# Reading the interface between a minibinder and transglycosylase C

Target, membrane-bound lytic murein transglycosylase C from Pseudomonadota (possibly a single domain): MLALPGAAIAGNQKEEALADSVRLALANAIKDPAPPSPTFRNDADRQRYQLWLATMSARLQRKLPDDQTRNEFLATAWYEARRAGLDPGLVLGLIQVESAYRKYAVSIAGARGYMQVMPFWTNVIGDRNRSALFHMQTNLRYGCAILRMYLDMEGGNLYLALGRYNGSRGRPDYPNAVLKAWNNWK

Starting design, a 64-residue minibinder: MSEFFELPNSGRLSEKQKYFIYEAAAKSKSFEEFLKAFKKELGNPKDYGITEDDLKEFYKHVSQ

Folding the sequences together gives this model.
């Protein structure tokens, strides 16, 4: 039995009122049918991605041992992170803290999947389909869009944005855990 | 609190079967509806090492 104080604090997102313009922008980001696979304009960018994928795949093998599942997850996480203007390694670090890479994780509060997205987000910015949060790309898209919104709200202050992400703005435990986890994916 | 609710013996289930089970639990309006959907699609829970009590506990947490 290994319980660490200040470790993974999953499923603590809080519902907040959003300006209509912010809510509409997030809703549009969620419903965009963009493909999960990245496309590249030149061989150099493709080679950098493939090296990143191989490197991260080796590091993630113990948590996601199935090659196809692991590589599909990493490709999708890269795509959704980049689409939201986020560092893919940061998103992997957040997923490490939120769910330990468990696609079907459900917290006591009802947060779901890789990025521990609360079901109320499907009402606020989605189509009210809460079961879609168990779909890998959908979960990553919600989570990345939400983190991007909090970053914008905090003027780019990642520490405060991470606090908003888990409902503990200004407290150190969650942001410190995510930033530490990010080191594993640099 | 870092524990998650998970379906027991999930290693006996394919990804497609797991997705079906989670989706059915989230969409069903009662445990009876969920259990009926489970049996129709996957058959007897015992064939997967899953009891009806396991499914009832699982349903309570996923259906919220």
């Amino acid at each position: 039995m290994l319980a660490l104080p200040g470790a993974a604090i999953a499923g603590n997102q809080k519902e907040e009122a959003l300006a209509d313009s912010v809510r509409l922008a997030l809703a549009n980001a969620i419903k965009d049918p963009a493909p999960p696979s990245p496309t590249f304009r030149n061989d150099a960018d493709r080679q950098r991605y493939q090296l990143w994928l191989a490197t991260m795949s080796a590091r993630l093998q113990r948590k996601l041992p199935d090659d196809q599942t692991r590589n599909e997850f990493l490709a999708t996480a890269w795509y959704e992170a980049r689409r939201a203007g986020l560092d893919p390694g940061l998103v992997l670090g957040l997923i490490q803290v939120e769910s330990a890479y468990r696609k079907y994780a459900v917290s006591i509060a009802g947060a779901r999947g890789y990025m521990q997205v609360m079901p109320f987000w499907t009402n606020v910015i989605g189509d009210r389909n809460r079961s879609a949060l168990f779909h890998m790309q959908t979960n990553l898209r919600y989570g990345c869009a939400i983190l991007r919104m909090y970053l914008d709200m905090e003027g780019g202050n990642l520490y405060l944005a991470l606090g908003r992400y888990n409902g503990s703005r200004g407290r150190p435990d969650y942001p410190n855990a995510v930033l530490k986890a990010w080191n594993n994916w640099k | 609190m870092s524990e998650f609710f998970e379906l027991p013996n999930s290693g006996r289930l394919s990804e497609k079967q797991k997705y079906f089970i989670y989706e059915a639990a989230a969409k069903s309006k009662s445990f009876e509806e969920f259990l009926k959907a489970f049996k129709k699609e996957l058959g007897n829970p015992k064939d997967y090492g899953i009891t009806e009590d396991d499914l009832k506990e699982f349903y309570k947490h996923v259906s919220q």

The site centres on a target loop running from Arg102 to Gly110, which offers backbone hydrogen-bonding groups, the ring of Tyr104 and the hydrophobic Val106 and Ile108. Arg112, His135 and the helical residues Glu98, Arg130, Ser131 and Phe134 also belong to this surface.

All structures and outcomes here are model predictions, not experimental results. Each design is made from, and compared with, the best one so far, called the reference.

## The binder's N-terminal loop and helix 1

Is F5M+E6F likely to be harmful to binding?

Result: Yes, likely harmful. Both substitutions lie in the binder's N-terminal loop, where they shift an aromatic ring along by one position and remove a negative charge. Neither this design nor the start can be placed reliably on the target, so contacts offer no explanation.

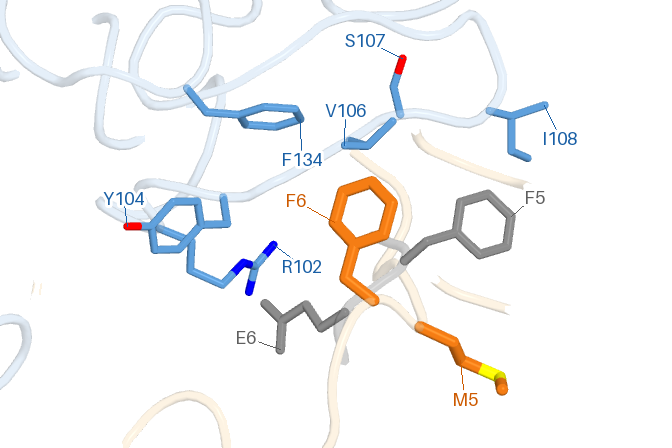
F5M+E6F near target Arg102, Tyr104 and Val106, with old side chains in gray, new ones in orange and target residues in blue. The close-ups each come from a single predicted structure, whose polar contacts are dashed; some don't hold up in repeat predictions, and the text doesn't count them.

Is the effect of F5M+Y19W on affinity enhancing, neutral or detrimental?

Result: Detrimental, by prediction. The same loop methionine now comes with a larger ring on binder helix 1, and the binding position remains uncertain. Both designs so far contain F5M, but neither isolates it.

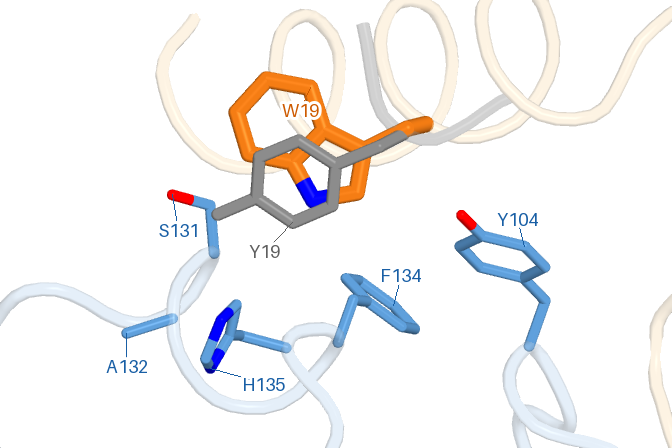
Y19W with target Tyr104, Ser131, Phe134 and His135.

Compared with the reference, does the F5Y version have improved binding?

Result: No, predicted binding is on a par. Tyrosine keeps the loop's aromatic ring and adds only a hydroxyl. There is still no dependable complex to inspect, and the start remains the reference.

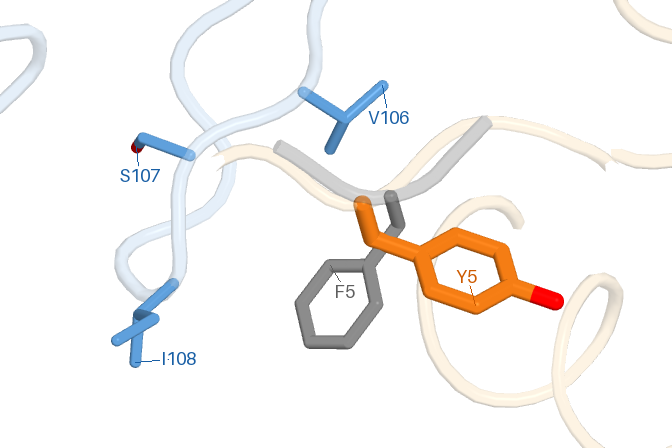
F5Y beside target Val106, Ser107 and Ile108.

## Along the target loop and around Ser131

Does the H61R variant bind more tightly or more loosely than the reference?

Result: More tightly, as modelled. The binder now takes a defined position, with Arg61 on helix 3 hydrogen-bonding to the backbone of target Val106 and lying against Val106, Ser107 and Ile108. Arginine probably suits this loop because its long stem covers nonpolar surface while its tip donates a hydrogen bond. H61R is carried forward.

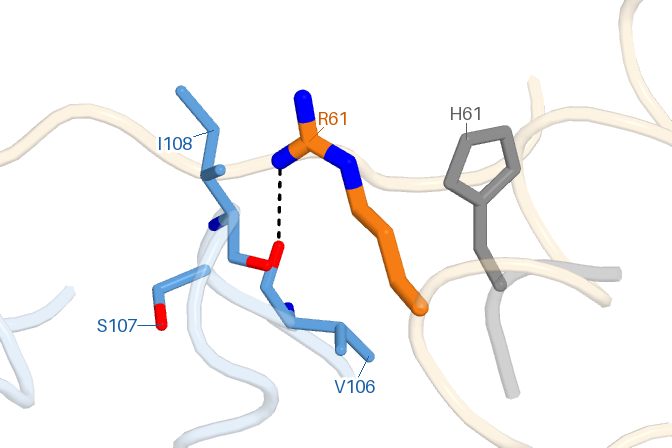
H61R beside target Val106, Ser107 and Ile108.

Is F5P likely to harm binding?

Result: Yes, likely very harmful. In the reference, the backbone of binder Phe5 hydrogen-bonds to that of target Val106. With proline, the binder has no reliable placement. Proline lacks an amide hydrogen and restricts loop shape, either of which could disrupt this pairing.

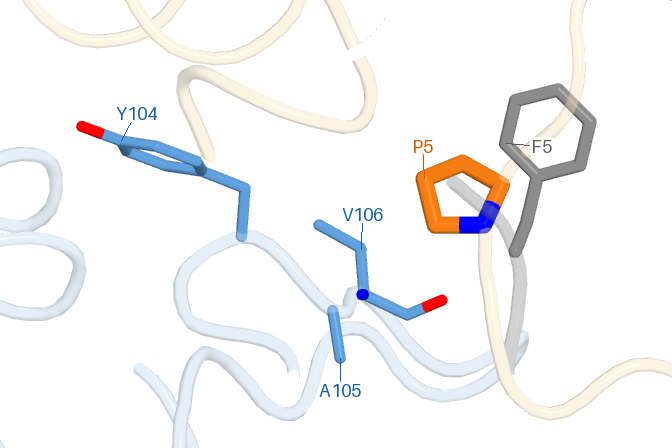
F5P with target Tyr104, Ala105 and Val106.

How should E23I be classified: enhancing, neutral or detrimental?

Result: Detrimental to predicted affinity. Glu23 on binder helix 1 rests against target Ser131, whereas the isoleucine design gives no trustworthy complex. A branched hydrophobic side chain may be a poor neighbour for this small polar residue.

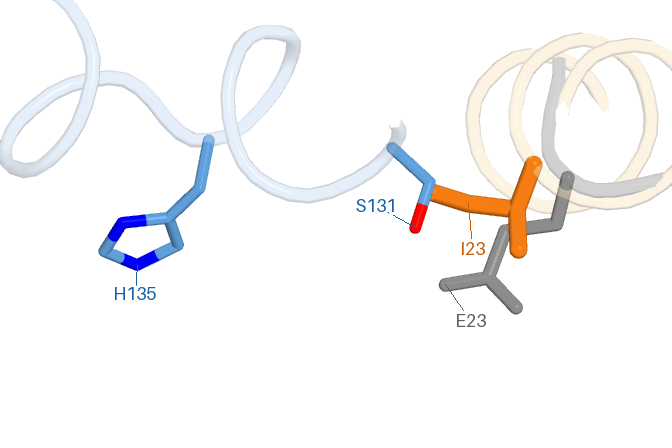
E23I near target Ser131 and His135.

Does F4K+Y19Q improve binding over the reference?

Result: Yes, predicted binding improves. In the binder loop, Phe4 lies against target Ser99, Arg102 and Ala105. Lys4 instead hydrogen-bonds to the Glu98 backbone, uses its own backbone to bond with Arg102, and touches Ser107 and Gln116. On helix 1, Tyr19 packs and hydrogen-bonds with target His135, while Gln19 has no stable partner. The new bonds suggest that Lys4 helps, but the two effects cannot be separated. Both substitutions are carried forward.

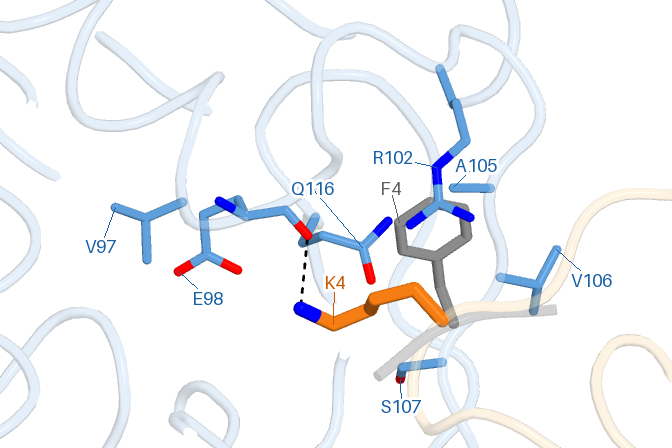
F4K among target Glu98, Arg102, Ala105, Ser107 and Gln116.

Does the E15M variant hold the target more tightly or more loosely?

Result: Far more loosely, by prediction. Glu15 on binder helix 1 forms a salt bridge with target Lys103 and a hydrogen bond with Tyr104. Methionine only grazes them, which suggests that the carboxylate is what matters here.

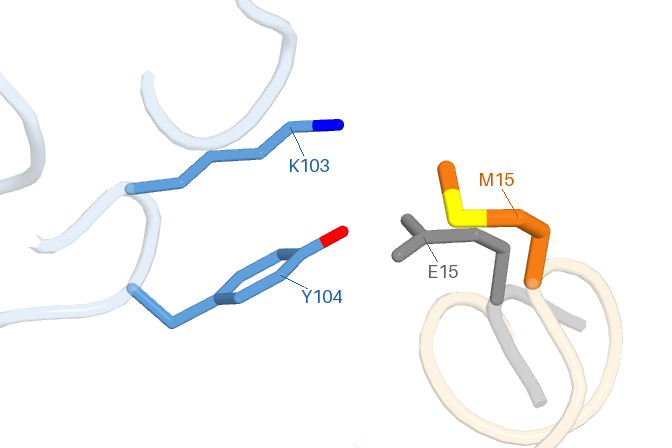
E15M with target Lys103 and Tyr104.

Is the reversion R61H likely to be harmful?

Result: Yes, a large loss of binding is expected. With histidine back on helix 3, the binder's position becomes uncertain again. The shorter side chain probably cannot reproduce arginine's bond to the target Val106 backbone and its packing along the loop.

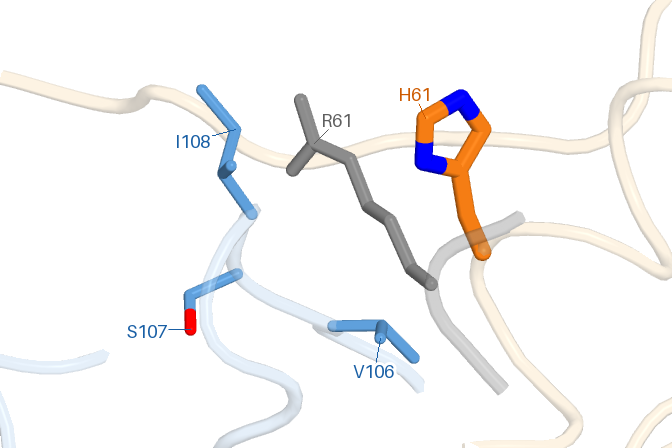
R61H beside target Val106, Ser107 and Ile108.

Is R61W enhancing, neutral or detrimental for affinity?

Result: Detrimental, as computed. Tryptophan still covers target Val106, Ser107 and Ile108 but lacks the backbone hydrogen bond. Binder Glu6, Val62 and Gln64 also lose their packing against Tyr104, Val106 and Ala109, respectively. Binder Lys4 gains packing with Arg102, and Gln19 gains hydrogen bonds to Lys103 and Tyr104, but these apparently do not compensate.

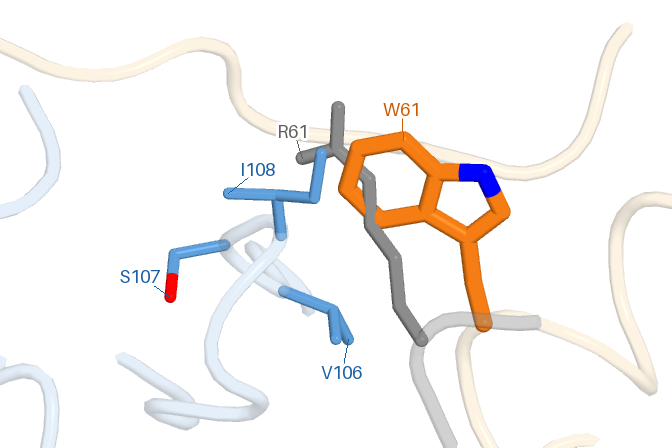
R61W beside target Val106, Ser107 and Ile108.

## Helix 1 opposite target Arg112, Ser131 and His135

Compared with the reference, does the A26D version bind better?

Result: Yes, predicted binding improves greatly. Ala26 on binder helix 1 makes no lasting contact. Asp26 forms a salt bridge with target Arg112, sits against Ser131 and hydrogen-bonds to its backbone. The backbone of binder Val62 also gains a hydrogen bond to target Arg130. A short acidic side chain seems well matched to this basic patch, and A26D joins the reference.

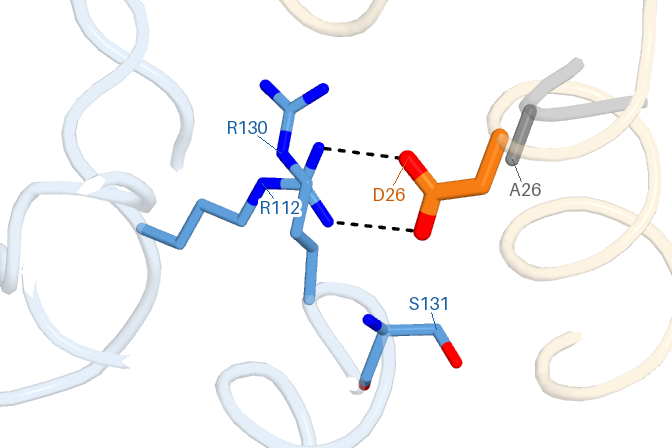
A26D with target Arg112, Arg130 and Ser131.

Does the Q19Y variant bind more tightly or more loosely?

Result: Neither; it is predicted to bind about as well. In the current reference, binder Gln19 hydrogen-bonds to target His135. Tyrosine does the same and adds packing against Ser131 and His135, with no evident benefit. The reference keeps Gln19.

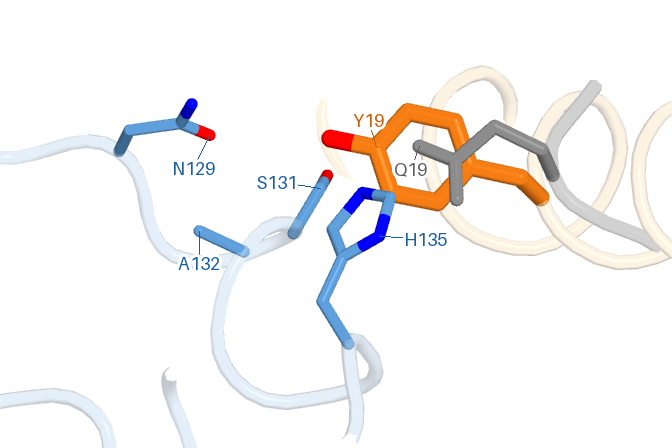
Q19Y near target Asn129, Ser131, Ala132 and His135.

Is D26E+N44D likely to be harmful to binding?

Result: Yes, likely harmful. Binder Glu26 forms salt bridges with both target Arg112 and Arg130, but lacks aspartate's hydrogen bond to the Ser131 backbone. Position 44, in a binder loop, has no steady partner in either form. Glutamate's extra length may spoil the fit, although an indirect effect of N44D cannot be excluded.

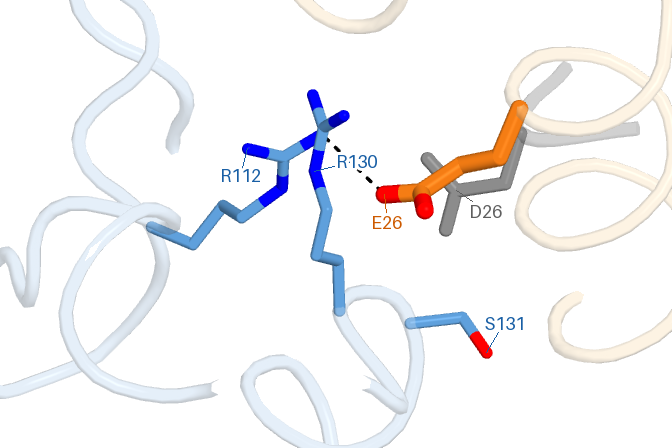
D26E with target Arg112, Arg130 and Ser131.

## Around target Tyr104, Val106 and Phe134

How does E6A+F58Y affect affinity: is it enhancing, neutral or detrimental?

Result: Strongly detrimental, by prediction. Glu6 in the binder loop lies against target Arg102 and Tyr104, while alanine merely brushes Arg102 and Ala105. On helix 3, Tyr58 keeps phenylalanine's contact with Val106 and adds a hydrogen bond to the Tyr104 backbone. Elsewhere, binder Glu15 loses its packing against Tyr104, and Asp26 its bond to the Ser131 backbone. Either substitution, or both, could be responsible.

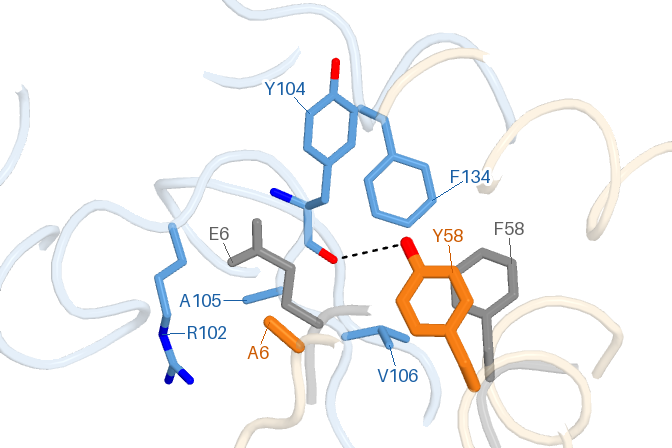
E6A+F58Y among target Arg102, Tyr104, Ala105, Val106 and Phe134.

Does the F5Y+Y22I version improve on the reference?

Result: No, modelled binding is on a par. Binder Tyr5 preserves the backbone pairing with target Val106 and adds packing there. On helix 1, Ile22 touches Tyr104 and Phe134 as Tyr22 does, and also meets Ser131. Binder Asp26 gains a hydrogen bond to Ser131, while Val62 loses contact with Val106. The main interactions survive, which may explain the tie. Neither substitution is kept.

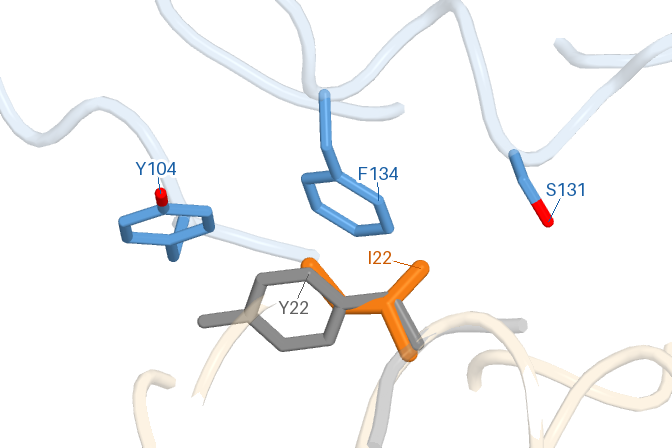
Y22I with target Tyr104, Ser131 and Phe134.

Does the R61V variant bind more tightly or more loosely than the reference?

Result: More loosely, as predicted. Valine touches only target Val106, giving up the backbone hydrogen bond and the reach to Ser107 and Ile108. As with tryptophan, binder Val62 and Gln64 lose their packing against Val106 and Ala109. New contacts from binder Met1 to Val97, and from Lys4 to Arg102 and Ala105, seem insufficient to make up for this.

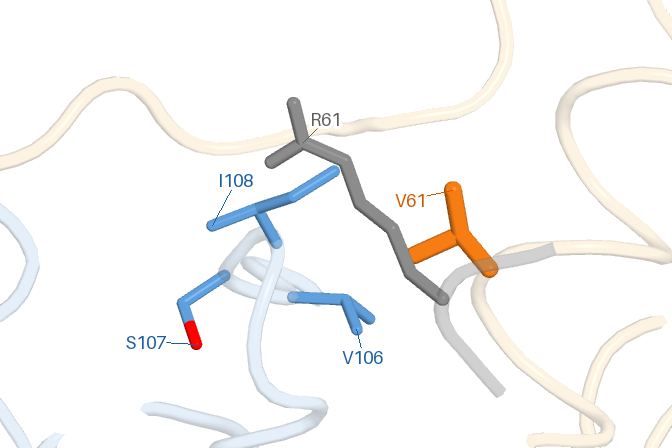
R61V beside target Val106, Ser107 and Ile108.

Is F58L likely to harm binding?

Result: No, likely beneficial. Phe58 on binder helix 3 rests against target Val106, whereas leucine hardly reaches it, so local contacts do not explain the gain. Binder Gln19, however, gains packing and a hydrogen bond with Tyr104, plus a bond to the Phe134 backbone. The smaller side chain may let helix 1 settle more favorably. F58L is carried forward.

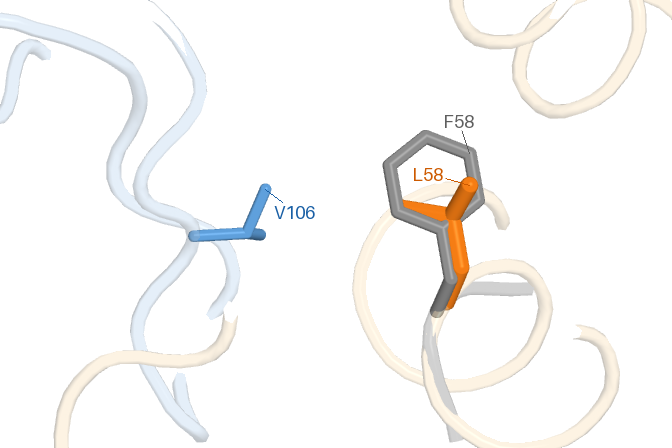
F58L beside target Val106.

Is the effect of D26Q enhancing, neutral or detrimental?

Result: Detrimental to computed affinity. In this reference, binder Asp26 forms salt bridges with target Arg112 and Arg130. Glutamine hydrogen-bonds to Arg112 and the Ser131 backbone and touches Ser131 and Phe134, but being neutral it makes neither bridge. Binder Gln19 also loses its contacts with Tyr104 and Phe134. Both charge and short length probably matter, and Asp26 stays.

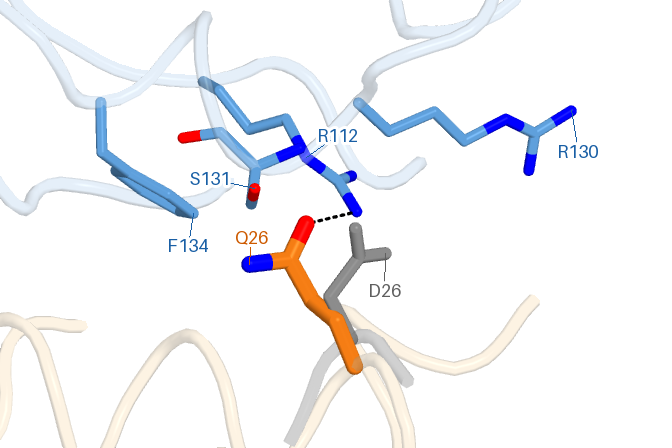
D26Q with target Arg112, Arg130, Ser131 and Phe134.

## What the target wants from a binder

The best design carries F4K+Y19Q+A26D+F58L+H61R. It is predicted to bind far better than the start, with a confidently modelled interface.

Its sequence: MSEKFELPNSGRLSEKQKQFIYEAADKSKSFEEFLKAFKKELGNPKDYGITEDDLKELYKRVSQ

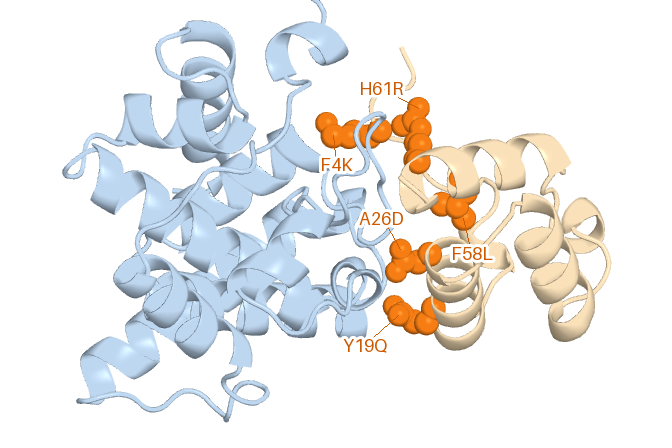
The whole complex, with the target in pale blue, the binder in pale orange and side chains that differ from the start as orange spheres.

The predictions favor three charged side chains on the binder. Arg61 lies along target residues 106 to 108 and bonds to the Val106 backbone, outperforming histidine, tryptophan and valine. Asp26 pairs with target Arg112 and Arg130 while bonding to the Ser131 backbone. Glu15 engages target Lys103 and Tyr104.

In the binder's N-terminal loop, they favor a residue at position 5 that can pair backbones with Val106, such as phenylalanine or tyrosine. Lys4 and Glu6 also contact the target in the best design, though neither is tested alone. On the helices, leucine is preferred to phenylalanine at 58, glutamine and tyrosine do about equally well at 19, and isoleucine is tolerated at 22, at least alongside F5Y.

The predictions argue against proline at 5, methionine at 15, isoleucine at 23 and neutral alanine or glutamine at 26. Extra contacts alone do not ensure better predicted binding, so the changes most worth avoiding are those that give up the salt bridges or the hydrogen bonds to the target's backbone.